User: RraB, a ribonuclease E inhibitor from Bacillaceae, presents a site where charged side chains lie among aromatic and aliphatic ones. How can a nanobody cover the greasy parts while satisfying the charges?

The target is MFFKKRKFPRDEDGDVLHALDKYGCDFSVEQTVEFVIDVPNEISGIQVLEVLKTEGYRCELDHDEEEEMWTVYCFNDMMLTYEGIVEIQNKLRDLVHPLDGEIDGWGVGLEE

The starting nanobody is EVQLVESGGRLVRTGGSLRLSCAASGDIDRILLIGWFRQAPGKEREVVAEIAGGNGKTWHADFVKGRFTISRDNAKNTVYLQMNSLKPEDTAVYYCAAFYLSTSGYFRLHWGQGTQVTVSS

Structure prediction before any mutation:
Amino acid sequence: MFFKKRKFPRDEDGDVLHALDKYGCDFSVEQTVEFVIDVPNEISGIQVLEVLKTEGYRCELDHDEEEEMWTVYCFNDMMLTYEGIVEIQNKLRDLVHPLDGEIDGWGVGLEE
Amino acid sequence: EVQLVESGGRLVRTGGSLRLSCAASGDIDRILLIGWFRQAPGKEREVVAEIAGGNGKTWHADFVKGRFTISRDNAKNTVYLQMNSLKPEDTAVYYCAAFYLSTSGYFRLHWGQGTQVTVSS
Repeated sequence: MFFKKRKFPRDEDGDVLHALDKYGCDFSVEQTVEFVIDVPNEISGIQVLEVLKTEGYRCELDHDEEEEMWTVYCFNDMMLTYEGIVEIQNKLRDLVHPLDGEIDGWGVGLEE
Repeated sequence: EVQLVESGGRLVRTGGSLRLSCAASGDIDRILLIGWFRQAPGKEREVVAEIAGGNGKTWHADFVKGRFTISRDNAKNTVYLQMNSLKPEDTAVYYCAAFYLSTSGYFRLHWGQGTQVTVSS
């Protein structure tokens, strides 16, 4: 599956795009992207949630009680381009870093 | 979610053998593919081998064919990379990565932390 002619930069974001391309993702239409933001506790999570909602993002706060992990998921409908993915992550990072949020990657919900 | 822990990297002599392990935990039934990758200092990360989660079909890069073999043990939720006839050029940090479908329906790629393999002359 990972073996296919590479057309994305060889970094974390390019690796995800490459995997999606090999899987057969349609890059000609918008896809829902889920950006993952780790936060250290509930207070940071609520603050991140509020900041991102104020900026117009759809987002959710999740708590994994067994692992004691807090995560904010930020959703964006967009064309899957390397530049677009990097731009949004940079914007999110600037918003969440002061609140102890850390970007932990992203995923794609493919349409039927 | 999915967690991956690599292990087994160490210093070995040219011509030696080594087996790397990638232990998967969490939502492992949702893993579509696991691959081994490597990155040598100053070089781009490159795919070494892959194994499909469903049918277990494998693929190996040409530069390791006949020397490296990817396999899995479903009882232990572990994917292996058996490395034989090691050369100094195989020196790198080796990573496993899983392409998986999250419980909320999102395709994601998760990387392990890596394990160092050093092949001495």

Advisor: Comparing variants lets us weigh those demands. All structures and effects here are computed, and none is confirmed by experiment. Numbering runs sequentially along each chain, without an antibody scheme, and every change is in the binder.

User: What happens in the first round, with L33Q, G35S and Y106R?

Advisor: The combination is predicted to be very harmful. Y106 in CDR3 lies across the target's strands, against T32, E34, F75 and G107 through G109, while the two CDR1 positions lack steady contacts. The variant has no reliable placement. Arginine may replace the ring poorly, though the CDR1 changes could also disturb the fold.

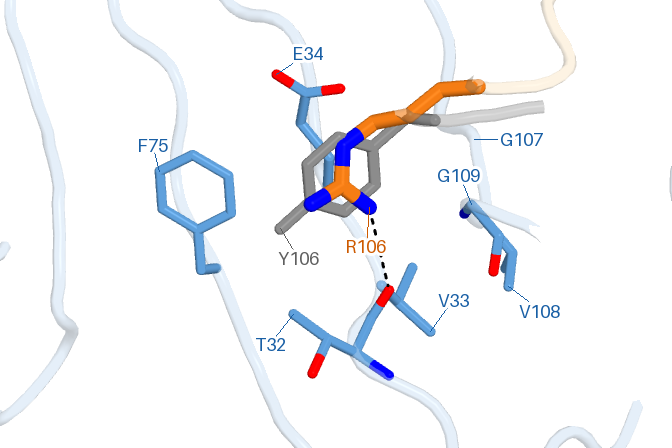
Y106R is shown near target T32, E34 and F75, with the old side chain gray, the new one orange and target residues blue. Only one of the repeated predictions is pictured each time, with dashes for its possible hydrogen bonds; only those that persist from model to model count as bonds in the text.

User: Back on the starting sequence, what about L33T, S104T and Y106F?

Advisor: These are predicted to be helpful, and the variant becomes the working design. F106 keeps the tyrosine's contacts, T104 retains serine's hydrogen bond to target E34, and T33 has no steady partner. Binder R108 stops resting on target G107. Shedding the ring's hydroxyl may suit this patch, but no change is isolated.

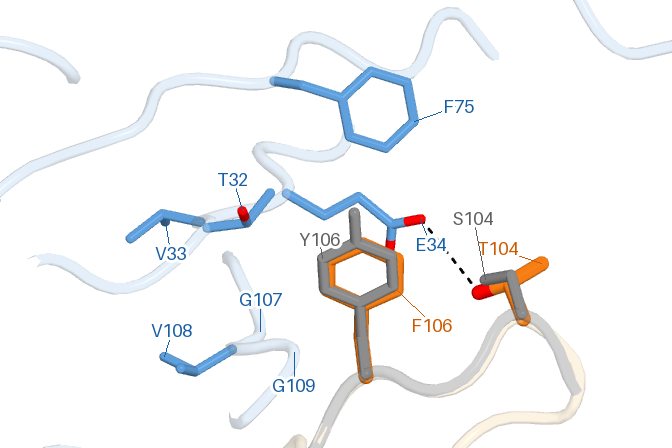
Y106F and S104T appear beside target T32, E34 and F75.

User: How do F107R and L109K fare?

Advisor: They are predicted to destabilize the complex greatly. In CDR3, F107 contacts target Y23 and L110 and forms a backbone hydrogen bond with target V108; L109 meets target D15 and V16. No dependable arrangement emerges afterward, plausibly because charges replace hydrophobic packing.

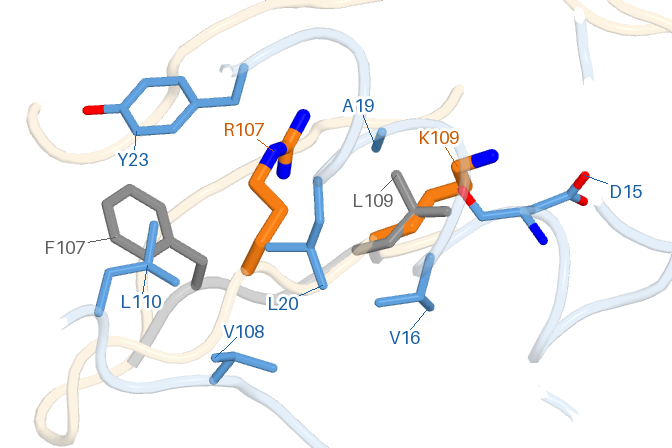
F107R and L109K are overlaid on the earlier pose near target D15, V16, Y23 and L110.

User: And G105A with R108L?

Advisor: This pair is predicted to be strongly harmful. Binder G105 grazes target V108 and G109, and R108 hydrogen-bonds to the backbone of target D104. Leucine's side chain cannot make that bond, and alanine may crowd the loop, but the variant's position is uncertain.

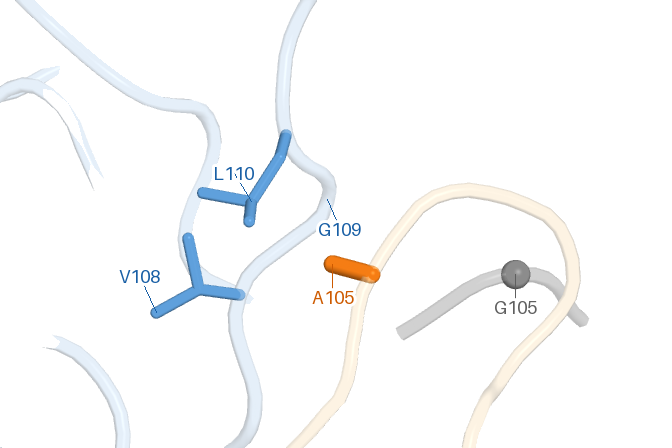
G105A is overlaid on the earlier pose beside target V108, G109 and L110.

User: What follows from F99L, F106H and R108N?

Advisor: Together they are predicted to destabilize the complex severely. F99 in CDR3 normally rests on the target's helical A19, L20 and Y23. Here it shrinks, the ring at 106 turns polar, and position 108 loses reach. Any of these could explain why the binder finds no convincing fit.

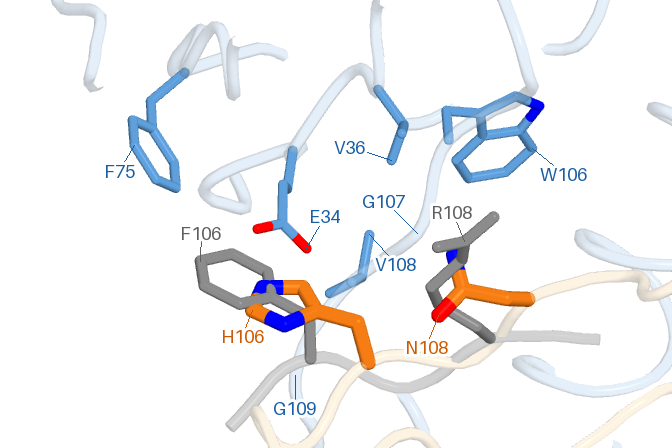
F106H and R108N are drawn with target E34, F75 and W106.

User: In CDR2, what do E50W, K57M and W59D do?

Advisor: They are predicted to be harmful. Position 50 trades a salt bridge with target K22 for packing on target F2. D59 keeps tryptophan's contact with target F3 and adds a hydrogen bond to the target's M1 backbone, while position 57 has no steady partner either way. Binder V47 and R108 gain contacts with target F3 and W106, respectively. These gains perhaps fail to repay the lost charge pair.

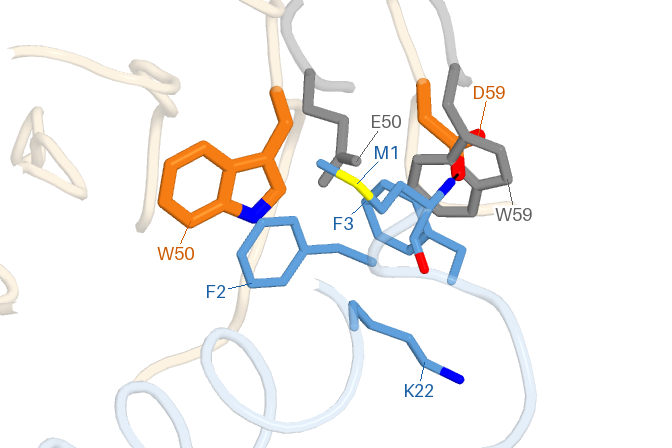
W59D and E50W appear with target M1, F2, F3 and K22.

User: What about T58I and R108Y?

Advisor: The pair is predicted to stabilize the complex greatly, and both join the working design. Where arginine bonded to the target's D104 backbone, Y108 lies against target V36, W106 and G107 and hydrogen-bonds to target E34, which loses its bond to binder T104. Position 58 in CDR2 has no steady contact before or after, so tyrosine seems the likelier contributor, although this round cannot separate them.

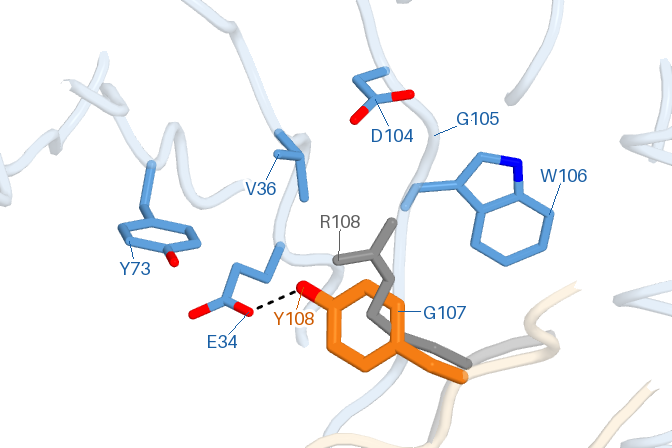
R108Y is shown among target E34, V36, D104 and W106.

User: How does that design respond to F99I, F106H and Y108I?

Advisor: The set is predicted to be very harmful. It replaces F99 on the target's helix and both F106 and Y108 on its strands, leaving no trustworthy placement. Isoleucine is hydrophobic but branched, so it may substitute poorly for a flat ring; the polar histidine could also contribute.

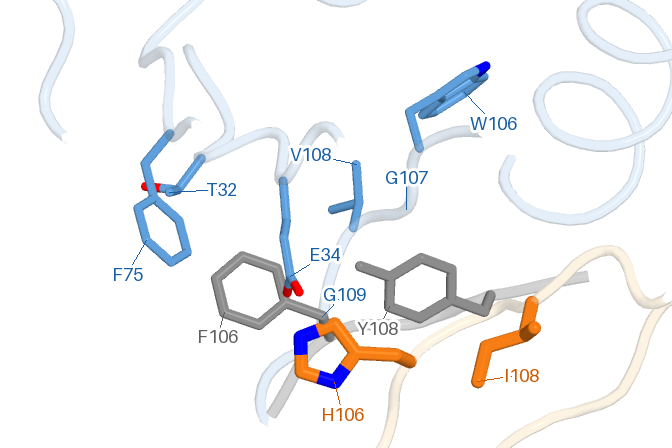
F106H and Y108I sit near target E34, F75 and W106.

User: And Y108L alone?

Advisor: That change is predicted to destabilize the complex sharply. Leucine has neither the hydroxyl that reaches target E34 nor the ring that covers target V36, W106 and G107, and the binding arrangement becomes uncertain. Hydrophobicity alone appears insufficient here.

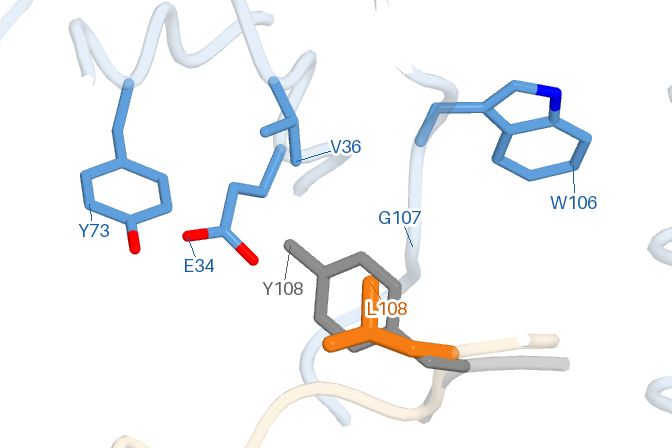
Y108L is drawn beside target E34, V36 and W106.

User: What comes of E50L, F106H and F107L?

Advisor: These are predicted to be highly harmful. They remove the charge that pairs with target K22, put a polar ring where F106 meets target F75, and shrink the side chain contacting target L20, Y23 and L110. The variant cannot be placed reliably, and the individual costs remain unresolved.

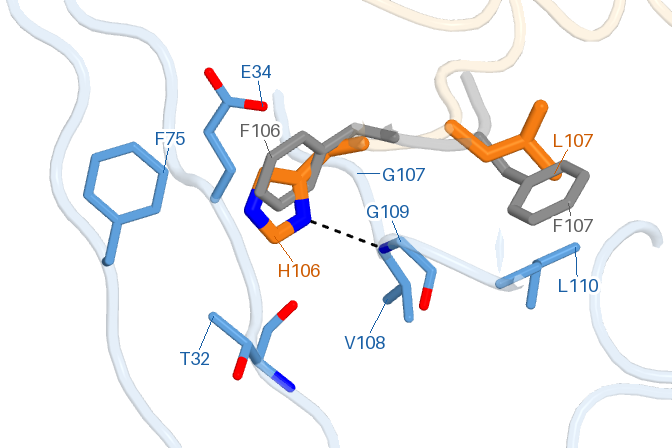
F106H and F107L appear near target F75, V108 and L110.

User: What about L32D, T104R and G105T?

Advisor: The trio is predicted to destabilize the complex greatly. L32 in CDR1 leans on target Y23, while T104 skims target E34 and G105 skims target V108 through L110. No clear fit survives. Aspartate may spoil the packing, or the larger CDR3 side chains may lack room.

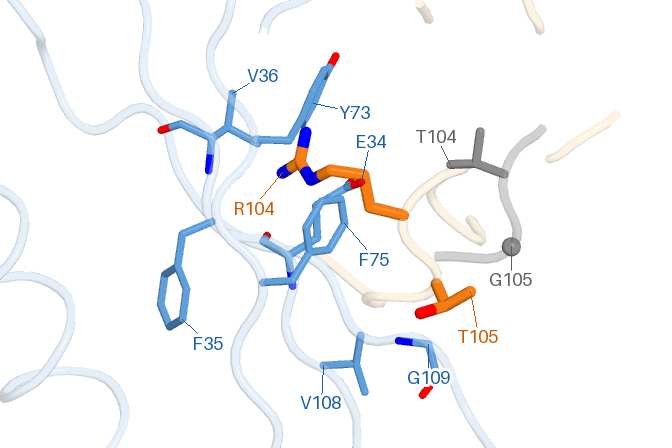
G105T and T104R are overlaid on the earlier pose near target E34, F75 and V108.

User: And T104I with F106Y?

Advisor: This round is predicted to be very harmful. I104 brushes target E34 just as threonine does, and Y106 keeps the ring's contacts except with target G107. So small a shift does not explain so large an effect.

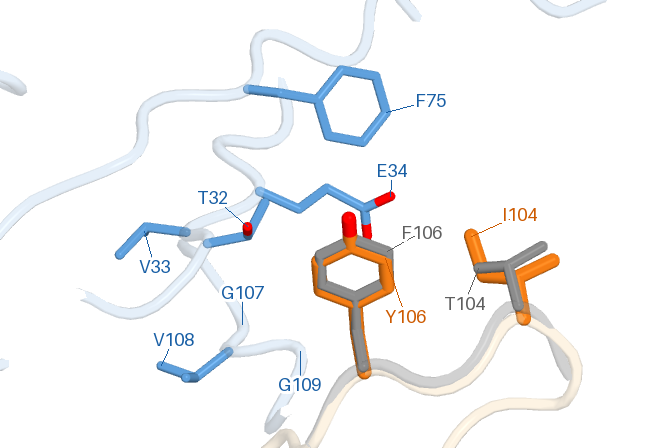
F106Y and T104I are shown with target E34, F75 and G107.

User: How about F107Y and Y108S?

Advisor: They are predicted to destabilize the complex strongly. Y107 preserves the backbone bond to target V108 and packing on target Y23 and L110, but loses target L20. S108 only grazes target W106 and G107, without the bond to target E34. Losing the ring at 108 is a plausible cause, though the added hydroxyl at 107 may matter too.

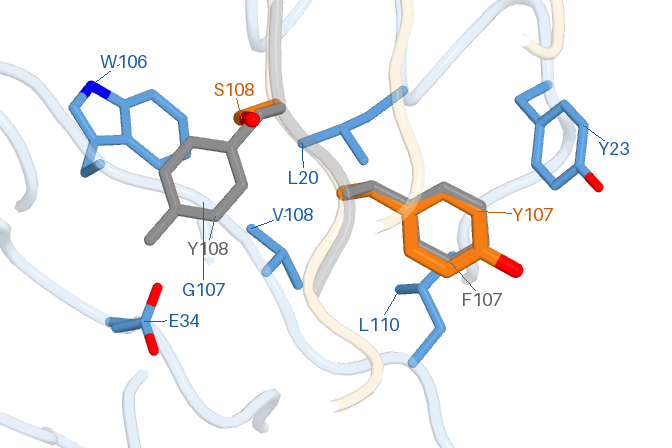
F107Y and Y108S appear among target L20, Y23, E34 and W106.

User: What does L101E do?

Advisor: It is predicted to be helpful and enters the working design. Neither leucine nor glutamate at this CDR3 position contacts the target steadily, so contacts offer no explanation. A charged side chain might simply suit a solvent-facing position.

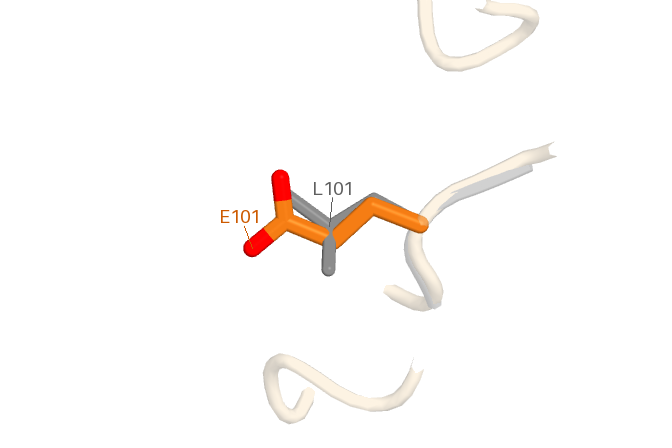
L101E is shown with no target residue close enough to draw.

User: What about E50D?

Advisor: The change is predicted to be harmful. Aspartate keeps the salt bridge to target K22, but binder positions 50 and 57 both lose the contact with target F2 that they have in the working design. Glutamate's extra methylene may allow charge pairing and packing at once.

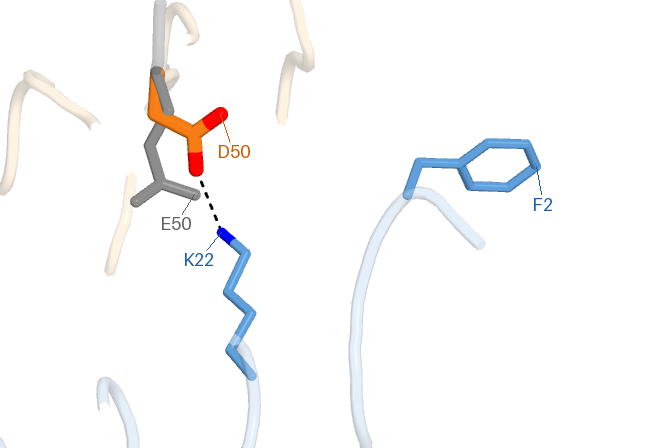
E50D is drawn with target F2 and K22.

User: And F106A?

Advisor: It is predicted to destabilize the complex. Alanine loses target T32 and F75 and only skims target E34 and G107 through G109. A methyl group probably leaves too much of this surface uncovered.

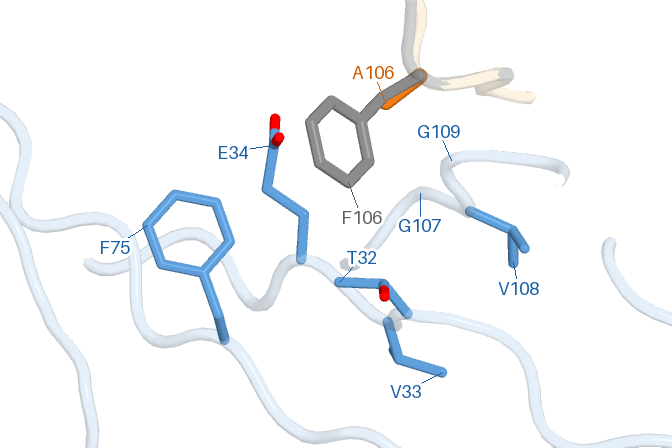
F106A appears beside target T32, E34 and F75.

User: What happens with F106D and F107W?

Advisor: The pair is predicted to be severely harmful. An acid replaces the ring beside target E34, inviting repulsion, while a bulkier ring must fit against target Y23 and L110. Either could account for the lack of a credible placement.

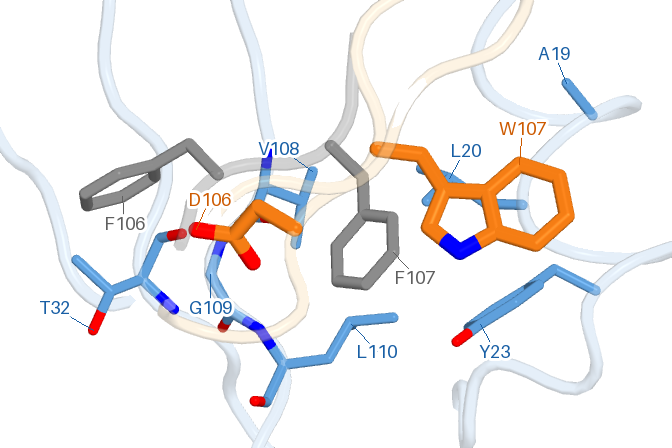
F107W and F106D are overlaid on the earlier pose near target Y23, T32 and L110.

User: Which design ranks highest overall?

Advisor: The working design carrying L33T, T58I, L101E, S104T, Y106F and R108Y, which together are predicted to stabilize the complex greatly relative to the start.

Its sequence is EVQLVESGGRLVRTGGSLRLSCAASGDIDRILTIGWFRQAPGKEREVVAEIAGGNGKIWHADFVKGRFTISRDNAKNTVYLQMNSLKPEDTAVYYCAAFYESTTGFFYLHWGQGTQVTVSS

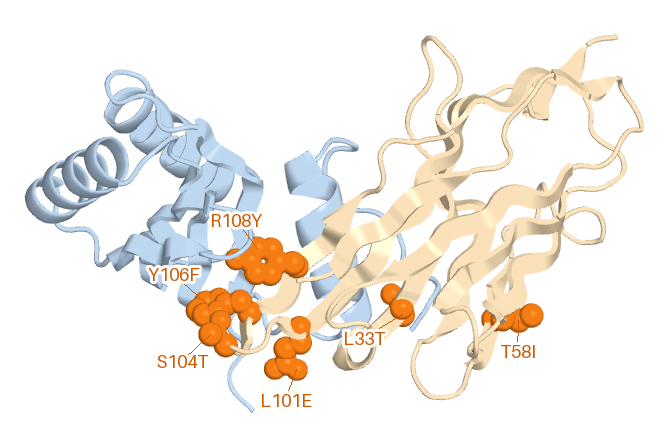
The whole complex shows the target in pale blue and the binder in pale orange, with side chains that differ from the start as orange spheres.

User: What does this target want from a binder?

Advisor: The predictions favor an aromatic CDR3: phenylalanine at 106 across the target's strands, and tyrosine at 108 to combine packing with a hydrogen bond to target E34. F99 and F107 cover the area around target Y23, with F107 also pairing backbones with target V108, though neither is varied alone.

Around that core, the predictions favor glutamate at 50, long enough to meet both target K22 and F2. In the modelled interface, binder E44 also pairs with target R10, L32 touches target Y23, K57 and W59 meet target F2, and L109 and W111 rest on target D15.

They disfavor trading the rings at 106 and 108 for small or aliphatic side chains, and shortening E50. With less certainty, because the changes come in groups, they also argue against polar or charged replacements at 106, 107 and 109, and extra bulk at 104 and 105.